# Designing a minibinder against a peptidase C51 domain-containing protein

The target is a peptidase C51 domain-containing protein from *Virgisporangium ochraceum*.

Target sequence: MRSRIMRMARLLAVFSFSGVLVATACPQPAVADPYNCSCVTYARSKTGLLGGPPTAAGYTETAMNERGYVRVSPRPGTIMVWDRNRKGAGAAGHMAIVTGAAYNGQTRKWTIDVRHVNWNGNCGEHPLRFTGASGMADWGNLDGVNFYFRR

Starting binder sequence: QRQTFKVDIEGDGDTVEMEAETFKSFVASLSQDQLKELVESAKAQGVEFDEGLTPDQEVEQFKEMVRELQ

Here is the predicted structure of the unmutated complex.
């Protein structure tokens, strides 16, 4: 018990999958919490984003434009939206609030820090860090995520 | 300090870095075949499993390791 846990705990490793991961997200049990374990409810509570789409994935660029948001480069305060079944999000997509963003010119990748709820069933408000390549011609569309800010 | 777990979910070099509690939820969301892939990735990173286990048994041992994370 001890040695396996300690060895895994000491490895700052990148776990990799050989193909596109489709997460089988389990709905959160019916436990009351401030956001009802809804990433969209959380993000709307922090920003005033108008509702309508039934899932995070429904907040397409068109839907966000209709709500007064435009697609932008990541920065603190932007809304990060995952396409369905991309980058760890399930069929409903995912939504989070960016708290930090930094571009690394050597790797040509962004490091994005967010706060959110319901990342694969973790209903508590918690952080997550995404590191990914920017799309040279079309930000985020190539990586399954997009960033939005109000006009 | 709390450990984090960096996962290249799509195998394309983009990573998600998670705290232990989030990583536990992530692992719980995976299919058996995805867990076998994760086990092979863990082995490549130096995580040791008992000798003589089948792939399904390795997955169960891996889940036990994950449950003990802080």
């Amino acid at each position: 018990m001890r040695s396996r846990i300690m060895r895994m705990a000491r490895l700052l490793a990148v776990f990799s999958f050989s193909g596109v991961l489709v997460a089988t997200a389990c709905p959160q049990p019916a436990v009351a919490d401030p956001y009802n374990c809804s990433c969209v409810t959380y993000a709307r509570s922090k920003t005033g984003l108008l509702g309508g789409p039934p899932t995070a994935a429904g907040y397409t660029e068109t839907a966000m434009n209709e709500r007064g948001y435009v697609r932008v480069s990541p920065r603190p305060g932007t809304i990060m939206v995952w396409d369905r079944n991309r980058k760890g999000a399930g069929a409903a997509g995912h939504m989070a609030i960016v708290t930090g963003a930094a571009y690394n010119g050597q790797t040509r990748k962004w490091t994005i820090d967010v706060r959110h709820v319901n990342w694969n069933g973790n209903c508590g408000e918690h952080p997550l860090r995404f590191t990914g390549a920017s799309g040279m011609a079309d930000w985020g569309n190539l990586d399954g995520v997009n960033f939005y800010f109000r006009r | 300090q709390r450990q984090t777990f960096k996962v290249d979910i799509e195998g394309d070099g983009d990573t998600v870095e998670m705290e232990a509690e989030t990583f536990k939820s992530f692992v719980a969301s995976l299919s058996q075949d995805q867990l076998k892939e994760l086990v092979e990735s863990a082995k490549a990173q130096g995580v040791e499993f008992d000798e003589g286990l089948t792939p399904d048994q390795e997955v169960e041992q891996f889940k036990e390791m994950v449950r003990e994370l802080q």

All structures and outcomes described here come from computational prediction of the binding interface, and none was measured.

## The binder's hairpin and the helices that follow

The first design combined D14→L/F26→H and came out far behind the starting binder in the prediction. Binder D14, in the loop between the first two strands, had formed a salt bridge with target K87, hydrogen-bonded to the backbone of A133 and lain against F130 and G132. Leucine can make neither polar interaction. In the first helix, histidine put a more polar ring where binder F26 had met the hydrophobic target residues F17 and L21. The variant had no reliable placement on the target, and either substitution could have been responsible.

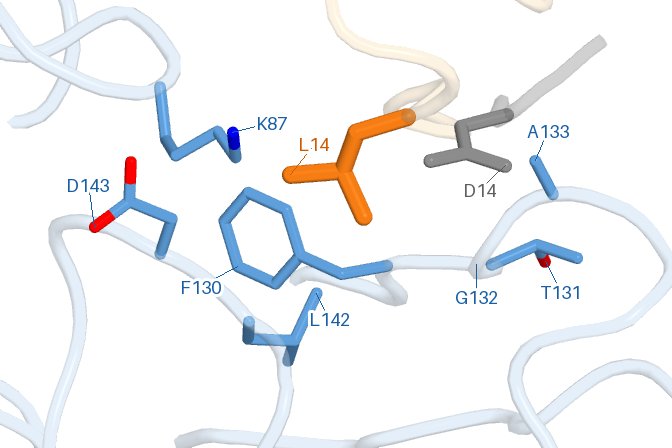
D14→L near target K87, F130 and A133, with the old side chain in gray, the new one in orange and target residues in blue. Throughout, dashed lines are the polar contacts of just the one model drawn; the description keeps to bonds found in a majority of the models.

Next, E19→A/S29→D/F49→L was predicted to be severely damaging. Binder E19, just past the second strand, had rested on target P127. S29, in the first helix, had hydrogen-bonded through its backbone to target T24 and touched N120, while the loop residue F49 only grazed target R4. Trimming E19 or putting a charge at position 29 might have disturbed the fit, but the prediction left no trustworthy complex to inspect.

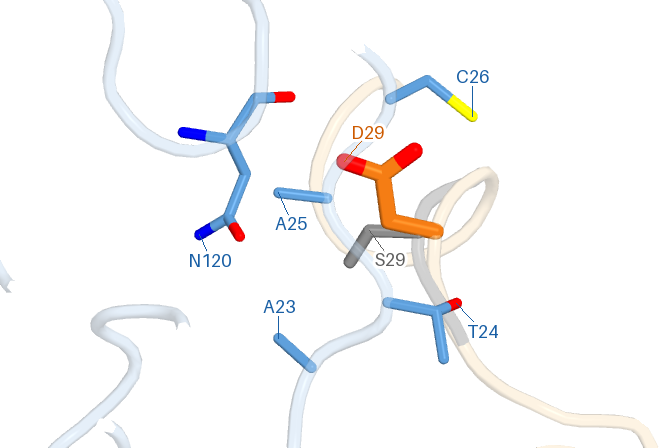
S29→D with target T24 and N120.

With S25→N alone, the modelled interface deteriorated sharply. Binder S25 sat in the first helix against target N122, and the variant found no dependable binding position. Asparagine is polar like serine but larger, which suggests that the helix had little room to spare here.

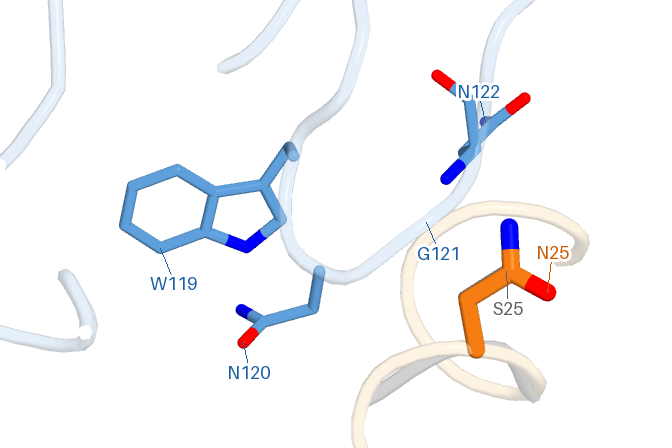
S25→N beside the target loop from W119 to N122.

Another single substitution, E19→K, was expected to hurt badly. The glutamate's contact had been with target P127, and it had no salt bridge to lose. The contacts therefore do not explain why reversing its charge left the complex so uncertain.

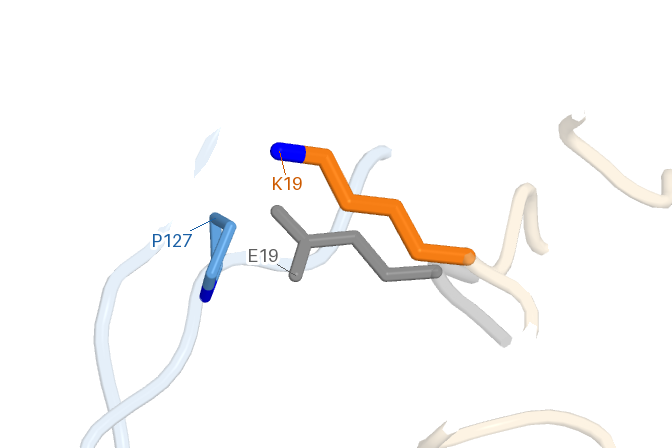
E19→K next to target P127.

The pair E17→A/E37→Q fell well behind in the prediction, with no convincing docked arrangement. Binder E17, in the second strand, had paired backbone to backbone with target R129 and also lain against it. E37, in the second helix, had touched target F17 and hydrogen-bonded to S18. Alanine keeps its backbone hydrogen-bonding groups but favors strands less, and each substitution removed a negative charge. Their effects could not be separated.

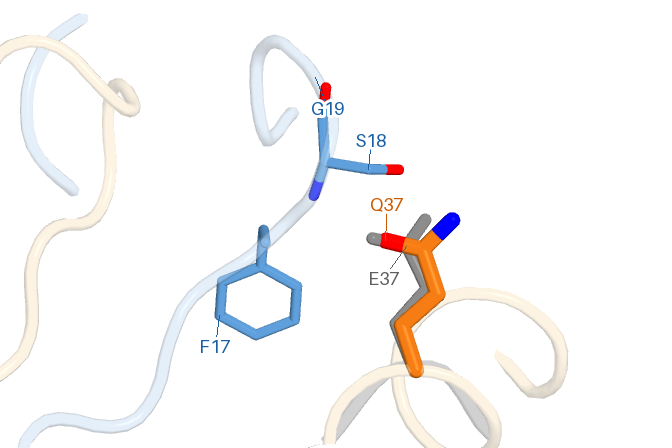
E37→Q near target F17, S18 and G19.

## The first helix and the target loop around N122

T22→S came out ahead in the prediction and became the current lead. Binder T22, in the first helix, had pressed against target W119 and H126 while hydrogen-bonding to N122 and H126. Serine, which is threonine without its methyl group, kept both hydrogen bonds but gave up that packing. Elsewhere, binder M18 gained contact with target W119 and binder S25 with target N120, while the backbone pairing of binder S29 with target T24 disappeared. Losing the methyl may have let the neighboring residues settle closer while the hydroxyl went on doing the polar work.

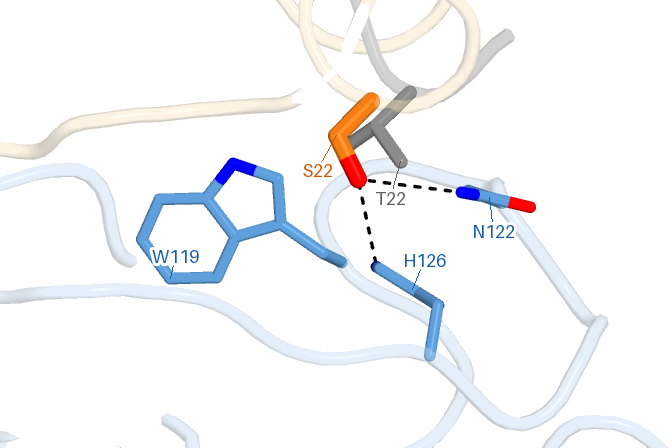
T22→S with target W119, N122 and H126.

On that background, S25→A/Q45→E improved the modelled interface, and both substitutions were carried forward. Binder A25 still fitted against target N120 and N122, although it lacked the hydrogen bond that serine had made to the N122 backbone. Alanine is small and favors helices, which plausibly suited a spot where asparagine had fared poorly. In the second helix, Q45 had only brushed target V14, whereas E45 lay against target L11 and L12.

The binder also shifted. Its F23 and Q34 reached target L11 and M6, respectively, and its K6 and D8 lost backbone pairing with target F15 and, for D8, F17. With two substitutions and a changed position, the gain could not be assigned to either one.

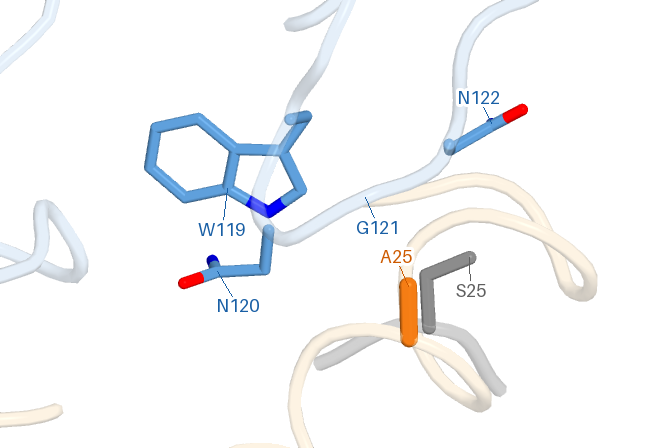
S25→A facing target N120 and N122.

## The hairpin loop and its surroundings

The design I9→L/E10→N was predicted to be highly damaging relative to the current lead. Binder I9 had rested on target K87 and G88. Its neighbor E10 had formed a salt bridge with target R86, hydrogen-bonded to the K87 backbone and touched K87 and R7. Asparagine is shorter and neutral, so it cannot supply that salt bridge. This is a plausible reason why no clear binding mode emerged, though leucine's different branching may also have mattered.

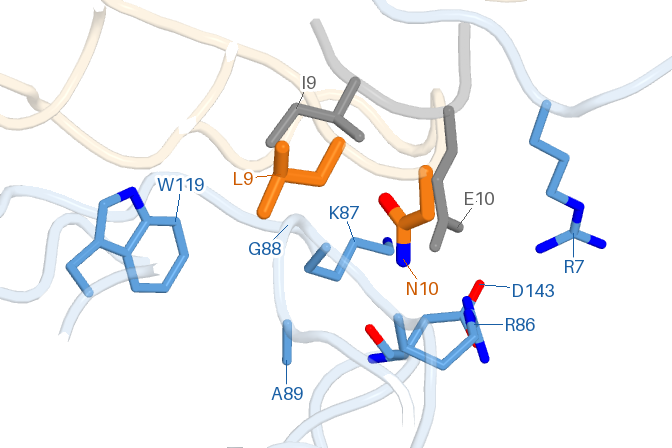
I9→L/E10→N near target R86, K87 and G88.

A large predicted setback followed from E17→P/F26→Y/E37→F. In the current lead, binder E17 still paired with the backbone of target R129, F26 only skimmed target G88, W119 and N120, and E37 touched target M8. Proline has no backbone NH and fits poorly within a paired strand, making it the natural suspect. However, the two new aromatic side chains came with it, and there was no reliable complex in which to tell them apart.

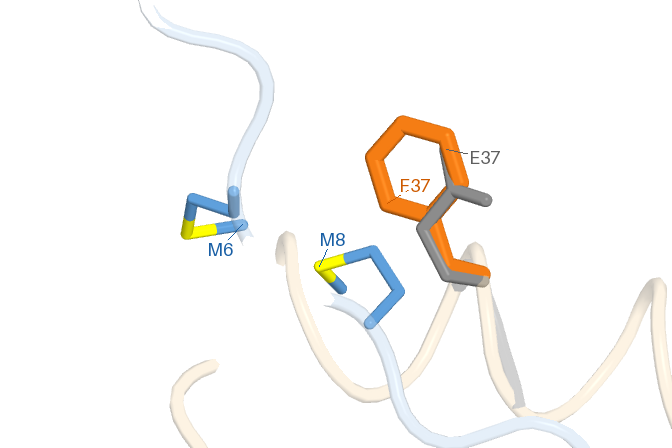
E37→F beside target M6 and M8.

The triple substitution K6→V/I9→P/A44→E was predicted to be advantageous and became the current lead. Binder K6, in the first strand, had touched target L12 and paired with its backbone, whereas V6 made no lasting target contact. Position 44, in the second helix, had none before or after, and binder F23 lost its contact with target L11. In the loop, P9 lay on target K87 and G88 just as isoleucine had.

The contacts alone do not account for the gain. Proline may have stiffened the loop in a useful shape, and valine generally favors strands, but neither substitution was tried alone.

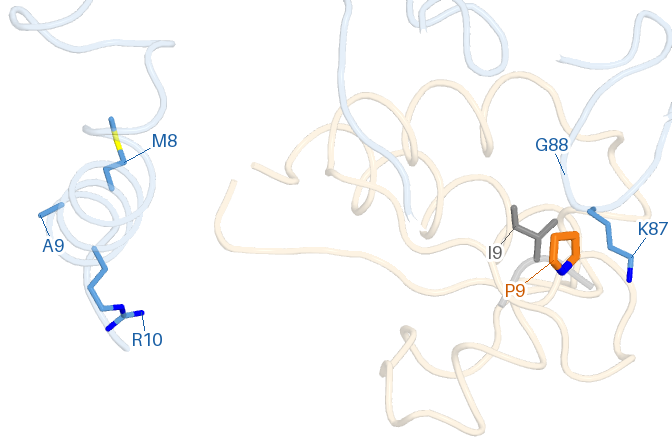
I9→P with target K87 and G88.

## The second strand and its flanking residues

D14→T/E17→D/S22→L made the modelled interface much worse, leaving the binder's placement uncertain. Threonine removed the charge with which binder D14 engaged target K87. Aspartate kept the charge at position 17, opposite target R129, but is less suited to a strand. Binder S22, by now touching target W119 as well as hydrogen-bonding to N122 and H126, gave way to a bulkier residue with no hydroxyl. Any of the three could have contributed.

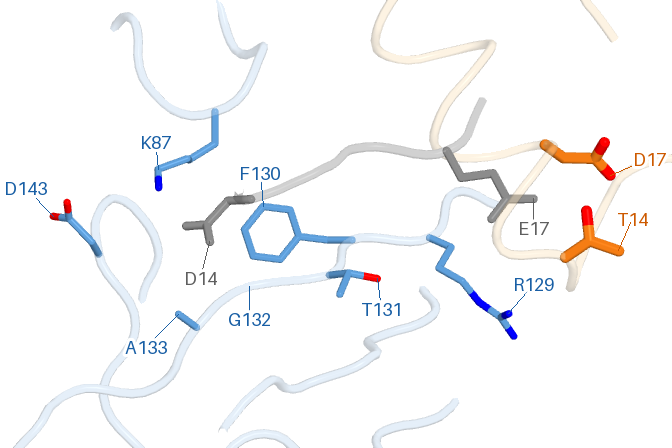
D14→T/E17→D alongside target K87 and R129 to A133.

E10→F/E19→T also finished far behind in the prediction. Binder E10 now formed salt bridges with both target R86 and K87, which phenylalanine cannot do. Binder E19, now resting on target H126, became shorter and neutral. No credible complex was obtained, and since both positions had featured in earlier setbacks, neither could be singled out.

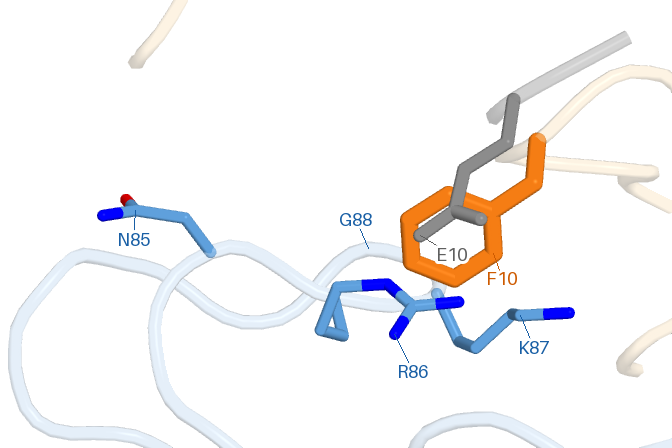
E10→F near target R86 and K87.

The combination D14→Q/E21→K was expected to hurt greatly and gave no well-defined complex. Glutamine can hydrogen-bond, but it is longer than binder D14 and offers target K87 no opposite charge. Binder E21, in the first helix, had made only glancing contact with target N122. Leucine, threonine and glutamine at position 14 had now all accompanied large losses, which points to a need for aspartate, although each came with other substitutions.

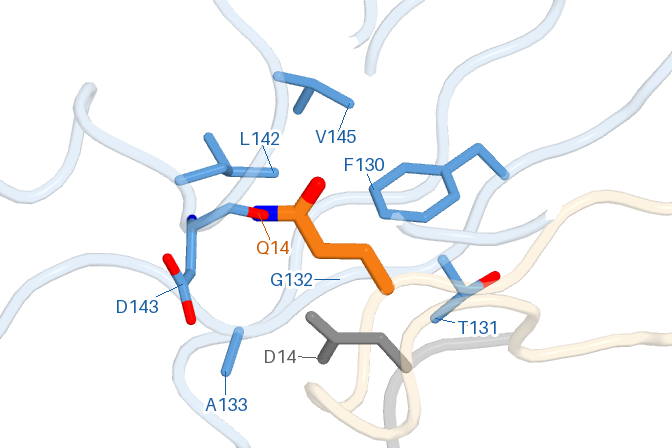
D14→Q with target F130, G132, A133 and D143.

With D12→E/T15→D, the modelled interface again deteriorated markedly, and the docking was unreliable. Binder D12 had formed a salt bridge with target K87 while sitting close to the like-charged D143. Glutamate kept the charge but lengthened its reach, possibly upsetting that balance. Binder T15 had paired with the backbone of target T131, and replacing a strand-favoring threonine with aspartate may have loosened the pairing.

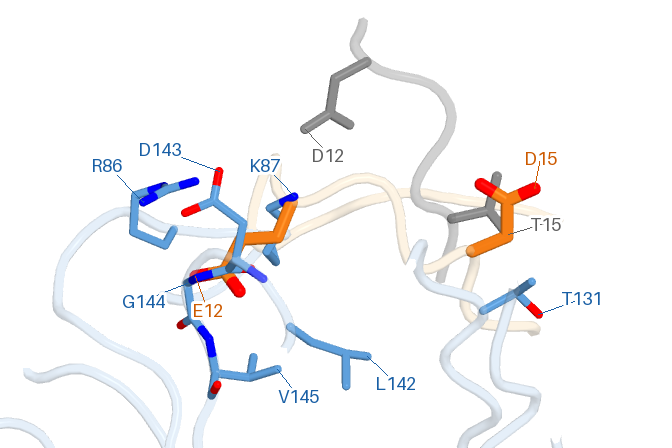
D12→E/T15→D near target K87, T131 and D143.

## Side chains facing target K87, W119 and N122

On its own, E10→W was predicted to be very damaging. Tryptophan lay against target K87 and G88, but the salt bridges to R86 and K87 were gone, as was the hydrogen bond to the K87 backbone. The binder moved, and although its V16 gained contact with target F130, its P9 left K87 and G88 and its D14 no longer packed against K87. Together with the asparagine and phenylalanine designs, this suggests that neutral side chains, even large ones, cannot replace the charge pairing at position 10.

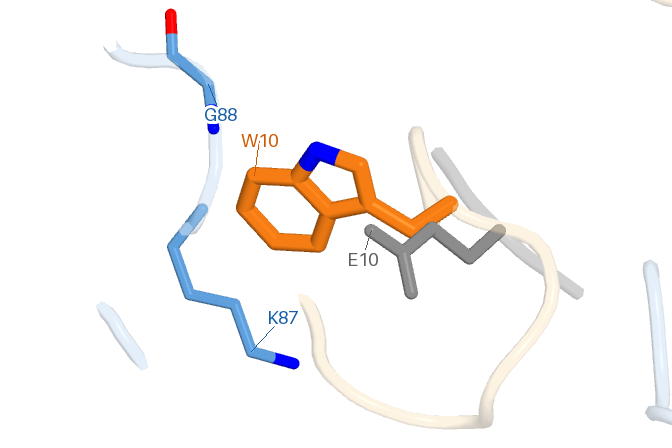
E10→W against target K87 and G88.

V16→K/S29→K came out a long way behind in the prediction. Binder V16, in the second strand, had nestled against target W119 and L128, and binder S29 had touched target N120. Burying a lysine against hydrophobic side chains is usually costly, which may be why no consistent complex appeared. Lysine at position 29 also added bulk and charge, so the cause remained open.

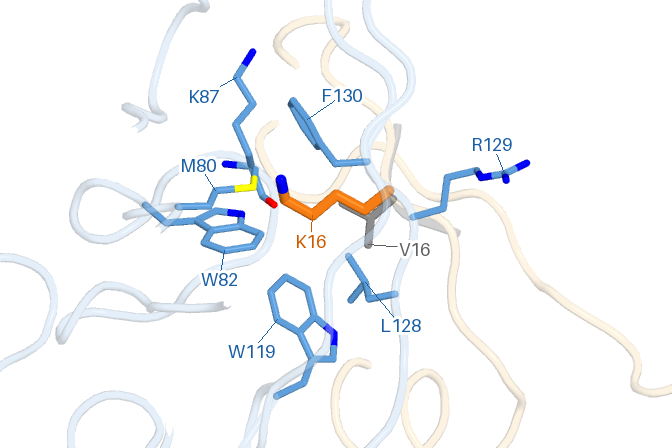
V16→K among target W119, L128 and F130.

The substitutions P9→S/A25→Y were expected to hurt substantially, and the binder's position could not be established. Serine offers less nonpolar surface to target K87 and G88 than either proline or isoleucine. Tyrosine put a large ring where binder A25 had fitted against target N120 and N122. Crowding would agree with the earlier asparagine result at position 25, though the loop substitution may have contributed too.

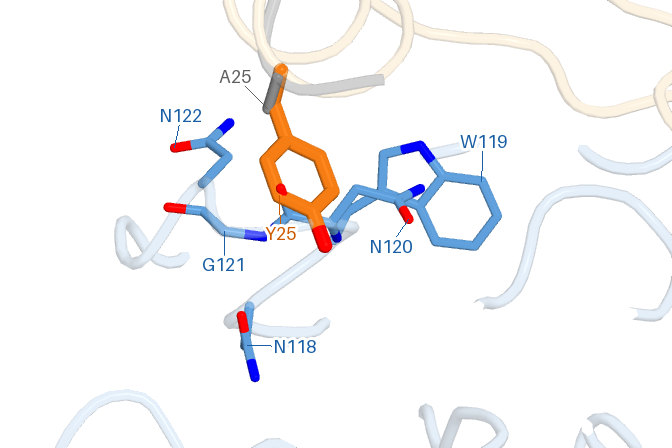
A25→Y beside target N120 and N122.

## What this target wants from a binder

The best design overall carried K6→V/I9→P/T22→S/S25→A/A44→E/Q45→E. It came out far ahead of the starting binder in the prediction, with a confidently modelled interface.

Final binder sequence: QRQTFVVDPEGDGDTVEMEAESFKAFVASLSQDQLKELVESAKEEGVEFDEGLTPDQEVEQFKEMVRELQ

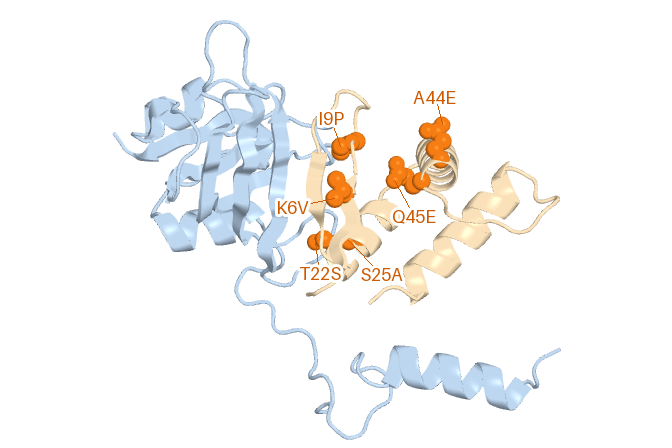
The whole final complex, with the target in pale blue, the binder in pale orange and side chains that differ from the start as orange spheres.

The predictions favor an acidic binder loop facing the target's basic pair, with E10 engaging R86 and K87, and D12 and D14 also engaging K87. The evidence is most direct for E10. Within the same loop, binder P9 rests on target K87 and G88, and the backbone of binder G13 hydrogen-bonds to target K109.

They also favor an intact second strand, with binder T15 and E17 pairing with the backbones of target T131 and R129. Hydrophobic side chains suit the neighboring positions, where binder V16 and M18 cover target W119, and V16 also meets L128. Glutamate is the best-supported choice at binder position 19, beside target H126, although the reason is unclear.

In the first helix, the predictions favor small side chains: serine at 22 to hydrogen-bond with target N122 and H126, and alanine at 25 against N120 and N122. Binder F26 and S29 complete this face by touching target G88 and N120, respectively. The starting contacts with the target's N-terminal stretch were absent from the final interface and appear dispensable.

The clearest things to avoid, according to the predictions, are replacing E10 with a neutral residue, putting lysine at 19 and enlarging the side chain at 25. Neutralizing D14, placing proline or aspartate in the second strand and introducing charge at 16 or 29 also look unfavorable, but those were seen only in combination with other substitutions.